Design review of a minibinder against beta-lactamase-like protein 2 homolog

The target is a beta-lactamase-like protein 2 homolog from a bilaterian animal, and the chain shown may be just one domain of it.

Target sequence: MAAVIPVVTKLSSRIIRILGCNPGPMTLQGTNTYILGTGKRRILLDTGEGNTPQYVNSLKAVLHNEGCTLSHIFLSHWHNDHVGGVKDVLDLINYTSDCEIWKHPRKEANGKISNEDIKINQFQDGQEFAVEGATLRIIHTPGHTTDHCVFLLLEENAIFSADCILGEGTAVFEDLHDYMNSLEIILGLQPTVVYPGHGNVVHHPQEKIQYYIEHRNEREMQILSTLRDNPCQIFTEMDLVRLIYRDTPEKMWRAAAYNVNHHLLKLLKEKRVKQIENMWQITDPCKM

The site combines a helical face of the target, rich in tyrosine and arginine, with several neighbouring loops. An 88-residue minibinder meets it mainly through its first two helices.

Starting binder sequence: MDLDSDDMSEKIIDLFAELLDLYEELKKDRKSPGISSELSTMFQLVIDNYVFYMDDGDDDDHEEVLKKLIKQLIKKFKEKREELKEKR

Predicted complex (target, then binder):
């Protein structure tokens, strides 16, 4: 059964989750935003997609009931369902607040935040921030997007994973190599719990992260083994699909080819395969 | 009962094939700025979840969500195709 997530949930003494009230196929129950800390000045993680009065009213009610305001807004990455509400949140707390906005820079032209009136400070990997009751370490975890970060809450050994790890389903990515490397980094931190950007709380993060890594590695190994077993052959993506997915209905082979391409681009970046026009071969052919 | 139209693989396969045809048609159009990053991201989401579904094949709720996503994306690609025809 699909989980019903309340609009506001107190997840611990220092964590309040507020849904962005923007449910959809890409956002599941809506974007998860989080208020962190126990004092009068707290940190907000992400802002939803903007122009969402129900979200603004929910955030306002939480700030009032907690007797607090925001000292920081952290933006996990450039996607609109995470950065889109920045102006609405600043309006809510009055722009004259000393609230700082922080984000890892996006170098690509698509996804740059172009509001000249809003100063956005740049995260550094490993940077730490503290408010009463919450200490967060910023970890640059590219892959979903190049600017993507997760946040480690030191007091609970909890990771706010944004869109690197979701509560349900699989995440999309711009770069599979970086995405897989970022999953390994997160796994190595051994979080006790993961609070995702979408979906429900991940209570067994080790098992979920390991499953995602193993699932993709298994498919990648099939591709790599096919190339290594035929080191002098040059393959198209569809040649690989025909061998690896031979038990899959042929109608599905075009989808499989896109997935095979993701893995081949990763392997190319790692210099384990080479590309010859639109075809592929193991690096160092005929070595065995 | 095994070849019923409620066999999720076959019905979802037909929807997916239609989506792929539309995507490839739109990518070949060199006179447009191409497919927006939002649509490309939705397409990648569909591809990744469909491949994941093919490997596990175990959840009717997952298939139902995936079918809805595919249908929504087909509609968006058809709208983009009509938009490009109007520009010519």
């Amino acid at each position: 059964m699909a989980a019903v997530i309340p609009v506001v949930t107190k997840l611990s003494s220092r964590i309040i989750r507020i849904l962005g009230c923007n449910p959809g196929p890409m956002t599941l129950q809506g974007t998860n935003t989080y208020i962190l800390g126990t004092g009068k000045r707290r940190i907000l993680l992400d802002t939803g997609e903007g122009n969402t009065p129900q979200y603004v009213n929910s955030l306002k009610a939480v700030l009032h009931n907690e007797g607090c305001t925001l000292s920081h807004i952290f933006l996990s990455h450039w996607h609109n369902d995470h950065v889109g509400g920045v102006k609405d949140v600043l309006d809510l707390i009055n722009y004259t607040s000393d609230c700082e906005i922080w984000k890892h820079p996006r170098k690509e032209a698509n996804g740059k935040i172009s509001n000249e009136d809003i100063k956005i400070n740049q995260f550094q990997d490993g940077q730490e921030f503290a408010v009463e009751g919450a200490t967060l370490r910023i970890i640059h975890t590219p892959g979903h997007t190049t600017d993507h970060c997760v946040f480690l809450l030191l007091e609970e050994n909890a990771i706010f994973s944004a869109d690197c790890i979701l509560g349900e389903g699989t995440a999309v990515f711009e770069d599979l190599h970086d995405y897989m490397n970022s999953l390994e980094i997160i796994l190595g931190l051994q979080p006790t719990v993961v609070y995702p950007g979408h979906g429900n709380v991940v209570h067994h993060p080790q098992e979920k992260i390991q499953y995602y890594i193993e699932h993709r590695n298994e498919r990648e190994m099939q591709i790599l083994s096919t190339l290594r077993d035929n080191p002098c052959q040059i393959f198209t993506e569809m040649d690989l699909v025909r061998l690896i997915y031979r038990d899959t209905p042929e109608k599905m082979w075009r989808a499989a080819a896109y997935n095979v391409n993701h893995h081949l681009l990763k392997l190319l970046k790692e210099k384990r395969v080479k590309q010859i026009e639109n075809m592929w071969q193991i690096t160092d052919p005929c070595k065995m | 009962m095994d070849l019923d139209s409620d066999d999720m693989s076959e019905k979802i396969i037909d929807l997916f094939a239609e989506l792929l045809d539309l995507y490839e048609e739109l990518k070949k159009d060199r006179k447009s700025p191409g497919i927006s990053s939002e649509l490309s991201t939705m397409f990648q989401l569909v591809i990744d979840n469909y491949v994941f579904y093919m490997d596990d094949g175990d959840d009717d709720d997952h298939e139902e969500v995936l079918k809805k996503l595919i249908k929504q994306l087909i509609k968006k690609f058809k709208e983009k195709r009509e938009e490009l025809k109007e520009k010519r």

Nothing here has been measured, and every structure and outcome is a prediction. Each round makes one or two swaps in the parent, the best design so far, and is compared with it.

Round 1. I13M changes an isoleucine in the binder's first helix that rests against target P249, K251 and M252. The ranking is essentially unchanged, so the parent stays. Methionine keeps K251 and M252 but loses P249, while binder Q72 picks up target P25. This patch seems not to require isoleucine's branched shape.

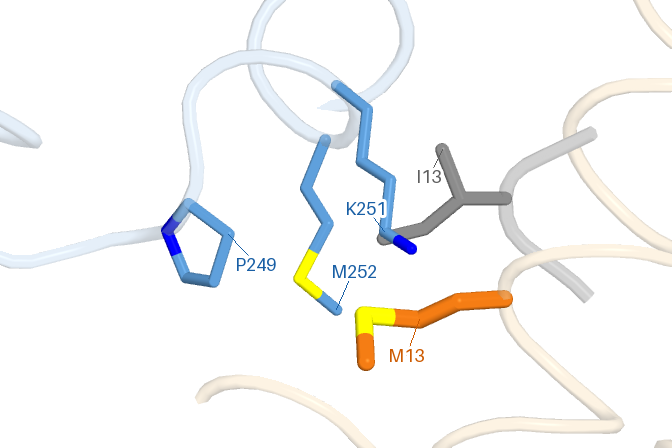
I13M beside target P249, K251 and M252, with the old side chain in gray, the new one in orange and target residues in blue. Throughout, dashed lines are the polar contacts of just the one model drawn; the text counts only contacts that most of the models share.

Round 2. L20Q and M54F are made together. L20, in the first helix, lies against target R254, and M54, in the second, meets target Y245 and M252. The predicted effect is negative, and both swaps are dropped. The variant has no reliable placement on the target, so its contacts cannot be read. Glutamine may weaken a nonpolar contact, or a rigid ring may fit poorly where methionine could bend, but the two effects cannot be separated.

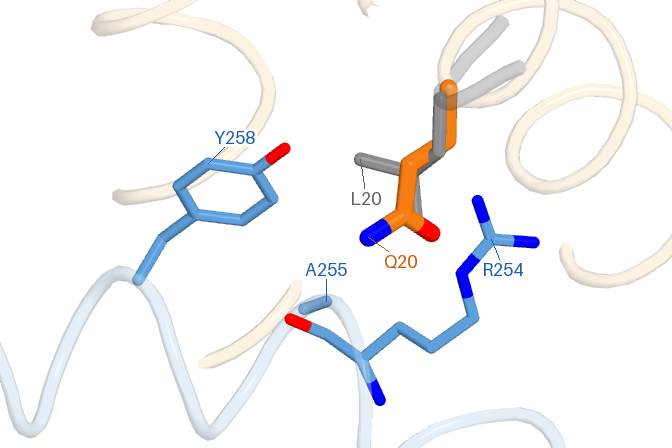
L20Q with target R254, A255 and Y258.

Round 3. S37Y replaces a second-helix serine that has no consistent contact with the target. The swap is predicted to boost binding and is carried forward. Tyrosine lies against target W78, H79 and E174 and hydrogen-bonds to the last two. The likely benefit is reach, with a ring to cover aromatic surface and a hydroxyl to meet polar partners that serine is too short to engage.

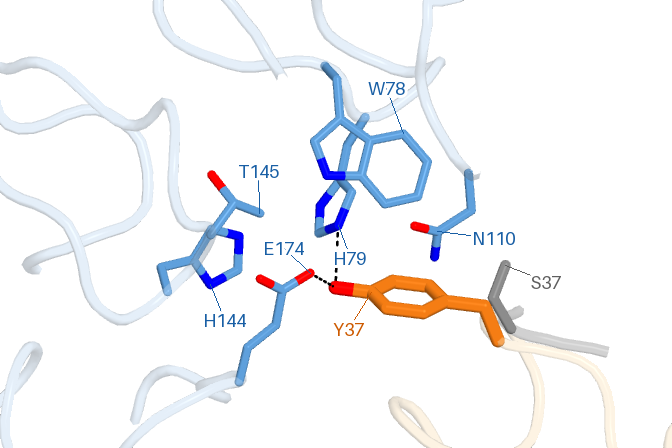
S37Y with target W78, H79, E174 and their neighbours.

Round 4. Y37L exchanges that tyrosine, with its contacts to target W78, H79 and E174, for leucine. This design ranks lower, and Y37 stays. Leucine reaches only W78 and cannot form either hydrogen bond. Binder T41 gains contact with target M26 and V172, apparently too little to compensate.

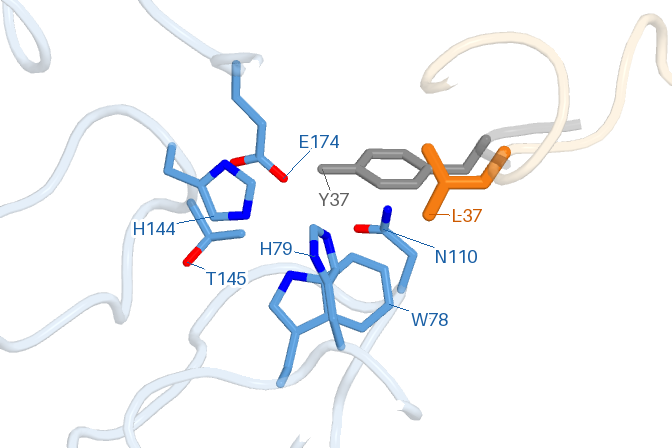
Y37L with target W78, H79, E174 and their neighbours.

Round 5. F52V and D55Y both alter the second helix. F52 sits among target T170, Y211, Y212 and H215, while D55 forms a salt bridge with target R219. Predicted affinity is far lower, and the parent is kept. Neither new side chain holds a stable contact, the binder shifts, and its Y37 loses the hydrogen bond to target E174. Losing the large ring is a plausible cause, though this pair alone cannot exclude the salt bridge.

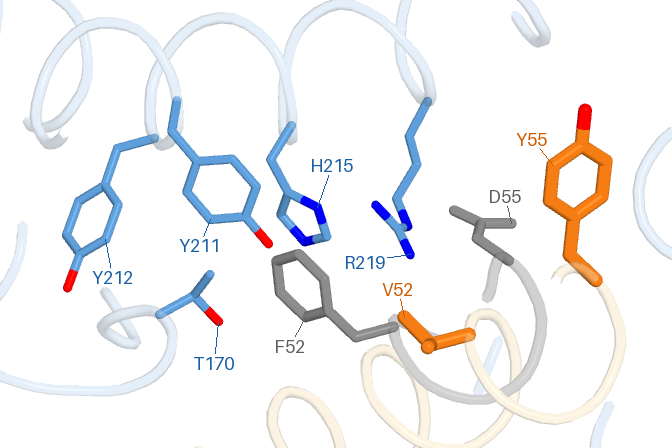
F52V and D55Y with target T170, Y211, Y212, H215 and R219.

Round 6. F52A, made alone, cuts the side chain facing target T170, Y211, Y212 and H215 down to a methyl group. The predicted effect is strongly negative, so F52 stays. No dependable binding arrangement emerges. Because D55 is intact, the result suggests that the phenylalanine anchors the binder in this largely aromatic cluster, and that its removal could account for round 5.

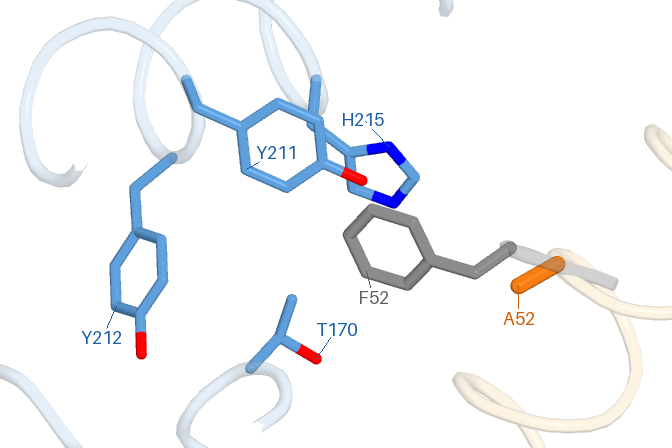
F52A with target T170, Y211, Y212 and H215.

Round 7. Y37W puts a larger ring in place of the tyrosine that contacts target W78, H79 and E174. It is predicted to diminish binding and is set aside. Tryptophan still meets W78 and H79, and binder T41 gains target M26, but the E174 contact and both hydrogen bonds disappear. Taken with serine and leucine, this points to a need for a hydroxyl held at the right distance, beyond bulk alone.

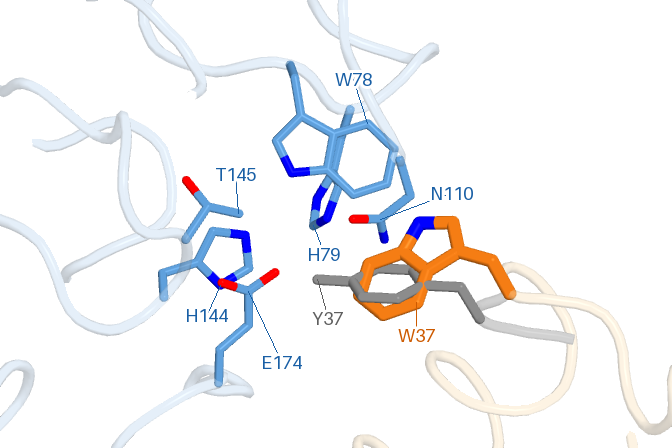
Y37W with target W78, H79, E174 and their neighbours.

Round 8. A17V enlarges a first-helix alanine that only grazes target R254. The variant ranks higher and becomes the parent. Valine brushes target K251 as well as R254. It may fill a little space beside their nonpolar stems, but such light contacts do not really explain the gain.

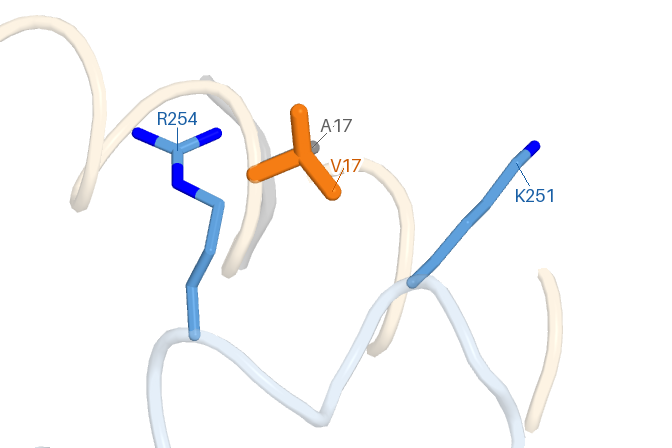
A17V with target K251 and R254.

Round 9. V51I adds one carbon to a second-helix valine that rests on target N259. Predicted affinity is about level, and valine is retained. Isoleucine gives up N259 and just skims target H215 and Y245, which looks like a trade of one modest contact for others.

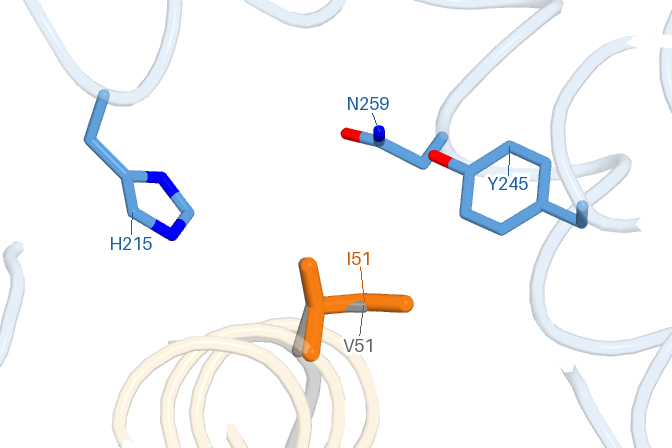
V51I with target H215, Y245 and N259.

Round 10. Q44F and V51F introduce two rings into the second helix. Q44 touches target V172 and H262 and hydrogen-bonds to the backbone of target F173, while V51 touches target N259. The predicted effect is positive, and both swaps enter the parent. F44 lies against target Y258 and H262, and F51 spans target Y245, T248, M252, A255 and A256. Binder D48 also gains a hydrogen bond to target T170. Broader nonpolar packing probably outweighs the lost backbone bond, although neither swap can be credited individually.

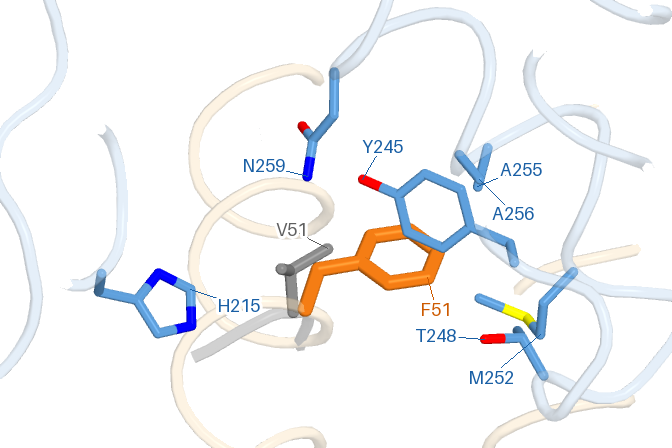
V51F with surrounding target residues, including Y245, T248, M252, A255 and A256.

Round 11. F44W and F51L revisit both rings, the first facing target Y258 and H262 and the second the pocket around target Y245, M252 and A256. Predicted affinity is lower, so both phenylalanines remain. W44 adds target V172 and F173, and binder N49 gains a hydrogen bond to the target's T170 backbone, but L51 reaches only target A256 and N259. An underfilled pocket is a reasonable explanation, though tryptophan could also be too bulky.

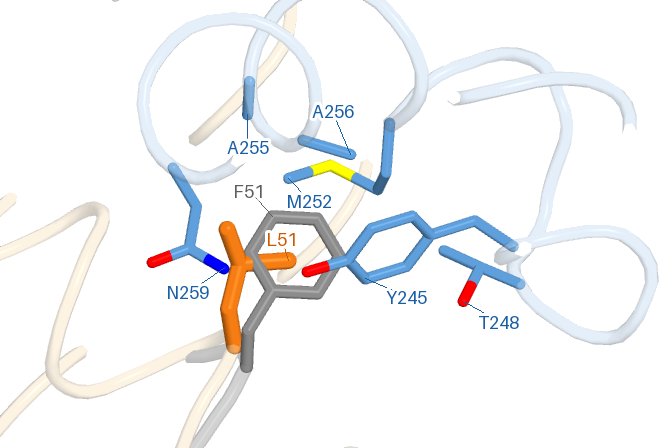
F51L with target Y245, T248, M252, A255, A256 and N259.

Round 12. D61T removes a charge from a third-helix position in faint contact with target M1. The predicted effect is neutral, and the swap is not adopted. Threonine is just as peripheral, which probably explains the tolerance. Elsewhere, binder D55 gains target T248, and binder E24 loses its hydrogen bond to target Y258.

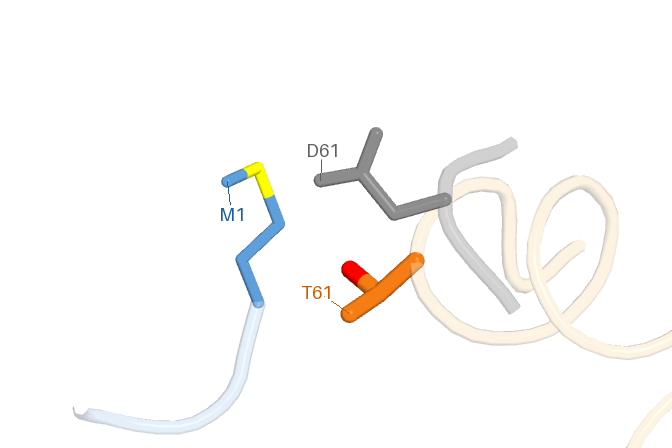
D61T with target M1.

Round 13. V65G strips the side chain from a third-helix valine that makes no lasting target contact. The design ranks alongside the parent, which stands. Glycine makes no contact either, and binder D55 again meets target T248. Glycine generally destabilizes helices, but no such cost is apparent here.

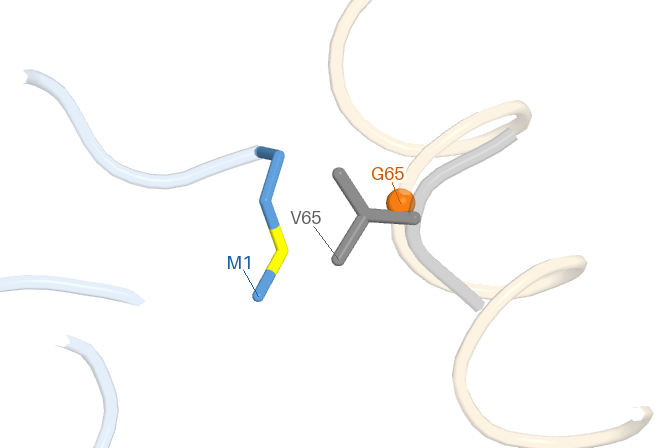
V65G with target M1.

Round 14. I13E and L45K put charges at two nonpolar positions. I13 meets target P249, K251 and M252, and L45, in the second helix, meets target M26 and V172. Predicted binding hardly changes, and neither swap is kept. Both new side chains preserve those contacts, K45 adds a hydrogen bond to the target's T170 backbone, and binder L20 gains target Y258. Their carbon stems may be standing in for the original side chains.

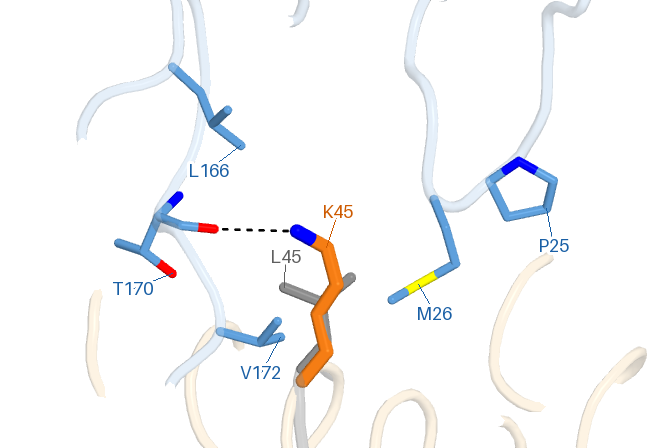
L45K with target P25, M26, L166, T170 and V172.

Round 15. I13E is now paired with D55Y, replacing the isoleucine against target P249, K251 and M252 and the aspartate that bridges to target R219. The ranking holds roughly steady, so the parent continues. E13 retains K251 and M252, and Y55 trades the salt bridge for contact with target T248. The bridge appears dispensable in this setting, which supports F52V as the main cause in round 5, although the parent has since changed.

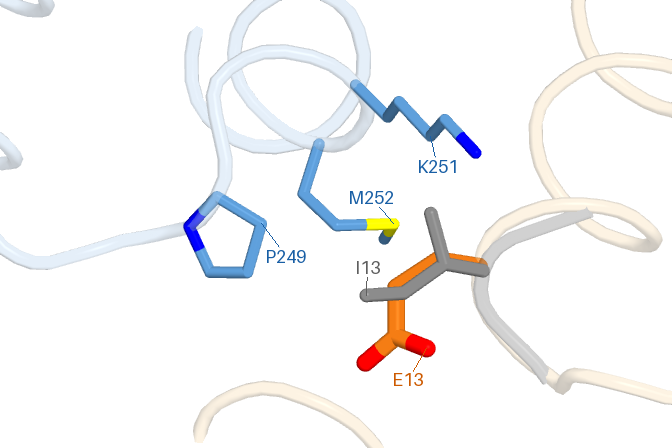
I13E with target P249, K251 and M252.

Round 16. L45K alone replaces the leucine lying on target M26 and V172. There is no clear predicted effect, and leucine stays. Lysine keeps both contacts and again bonds to the target's T170 backbone, while binder E24 loses its hydrogen bond to target Y258. The new bond may merely offset the cost of putting a charge against nonpolar surface.

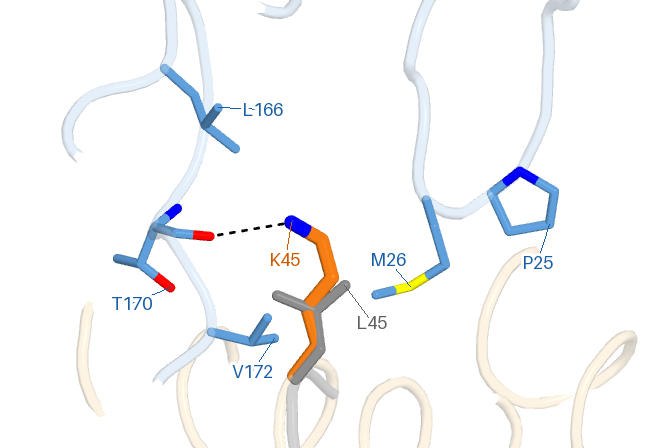
L45K with target P25, M26, L166, T170 and V172.

The best design overall comes from round 10 and carries A17V, S37Y, Q44F and V51F. It ranks far higher than the start, and its interface is predicted with confidence.

Final binder sequence: MDLDSDDMSEKIIDLFVELLDLYEELKKDRKSPGISYELSTMFFLVIDNYFFYMDDGDDDDHEEVLKKLIKQLIKKFKEKREELKEKR

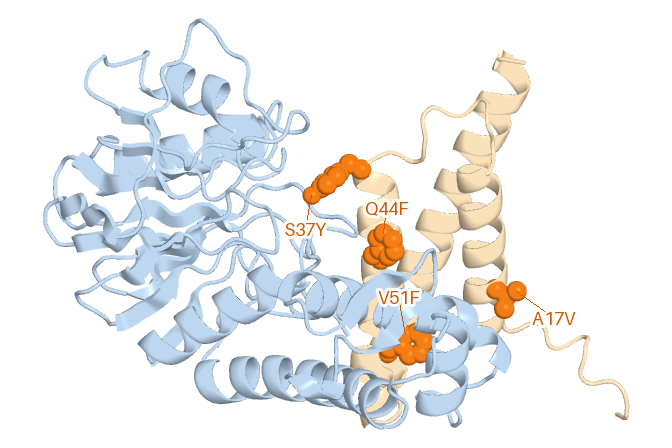
The final complex, with the target in pale blue, the binder in pale orange and side chains that differ from the start as orange spheres.

Against this target, the predictions favor aromatic side chains along the binder's second helix. Position 52 calls for phenylalanine against target T170, Y211, Y212 and H215. Position 37 does best with tyrosine, which covers target W78 and hydrogen-bonds to target H79 and E174. Phenylalanines at 44 and 51 are favored as a pair, facing target Y258 and H262 and the pocket around target M252, respectively. In the first helix, valine is preferred to alanine at 17.

Acidic binder residues complement the target's basic ones, with D14 facing K251, D21 and E24 facing R254, and D48 facing R216, though these pairings are untested. Binder positions 13, 45, 55, 61 and 65 tolerate the swaps tried without a predicted gain. The predictions argue most strongly against shrinking F52, and also against leucine or tryptophan at 37 and the combinations L20Q with M54F and F44W with F51L.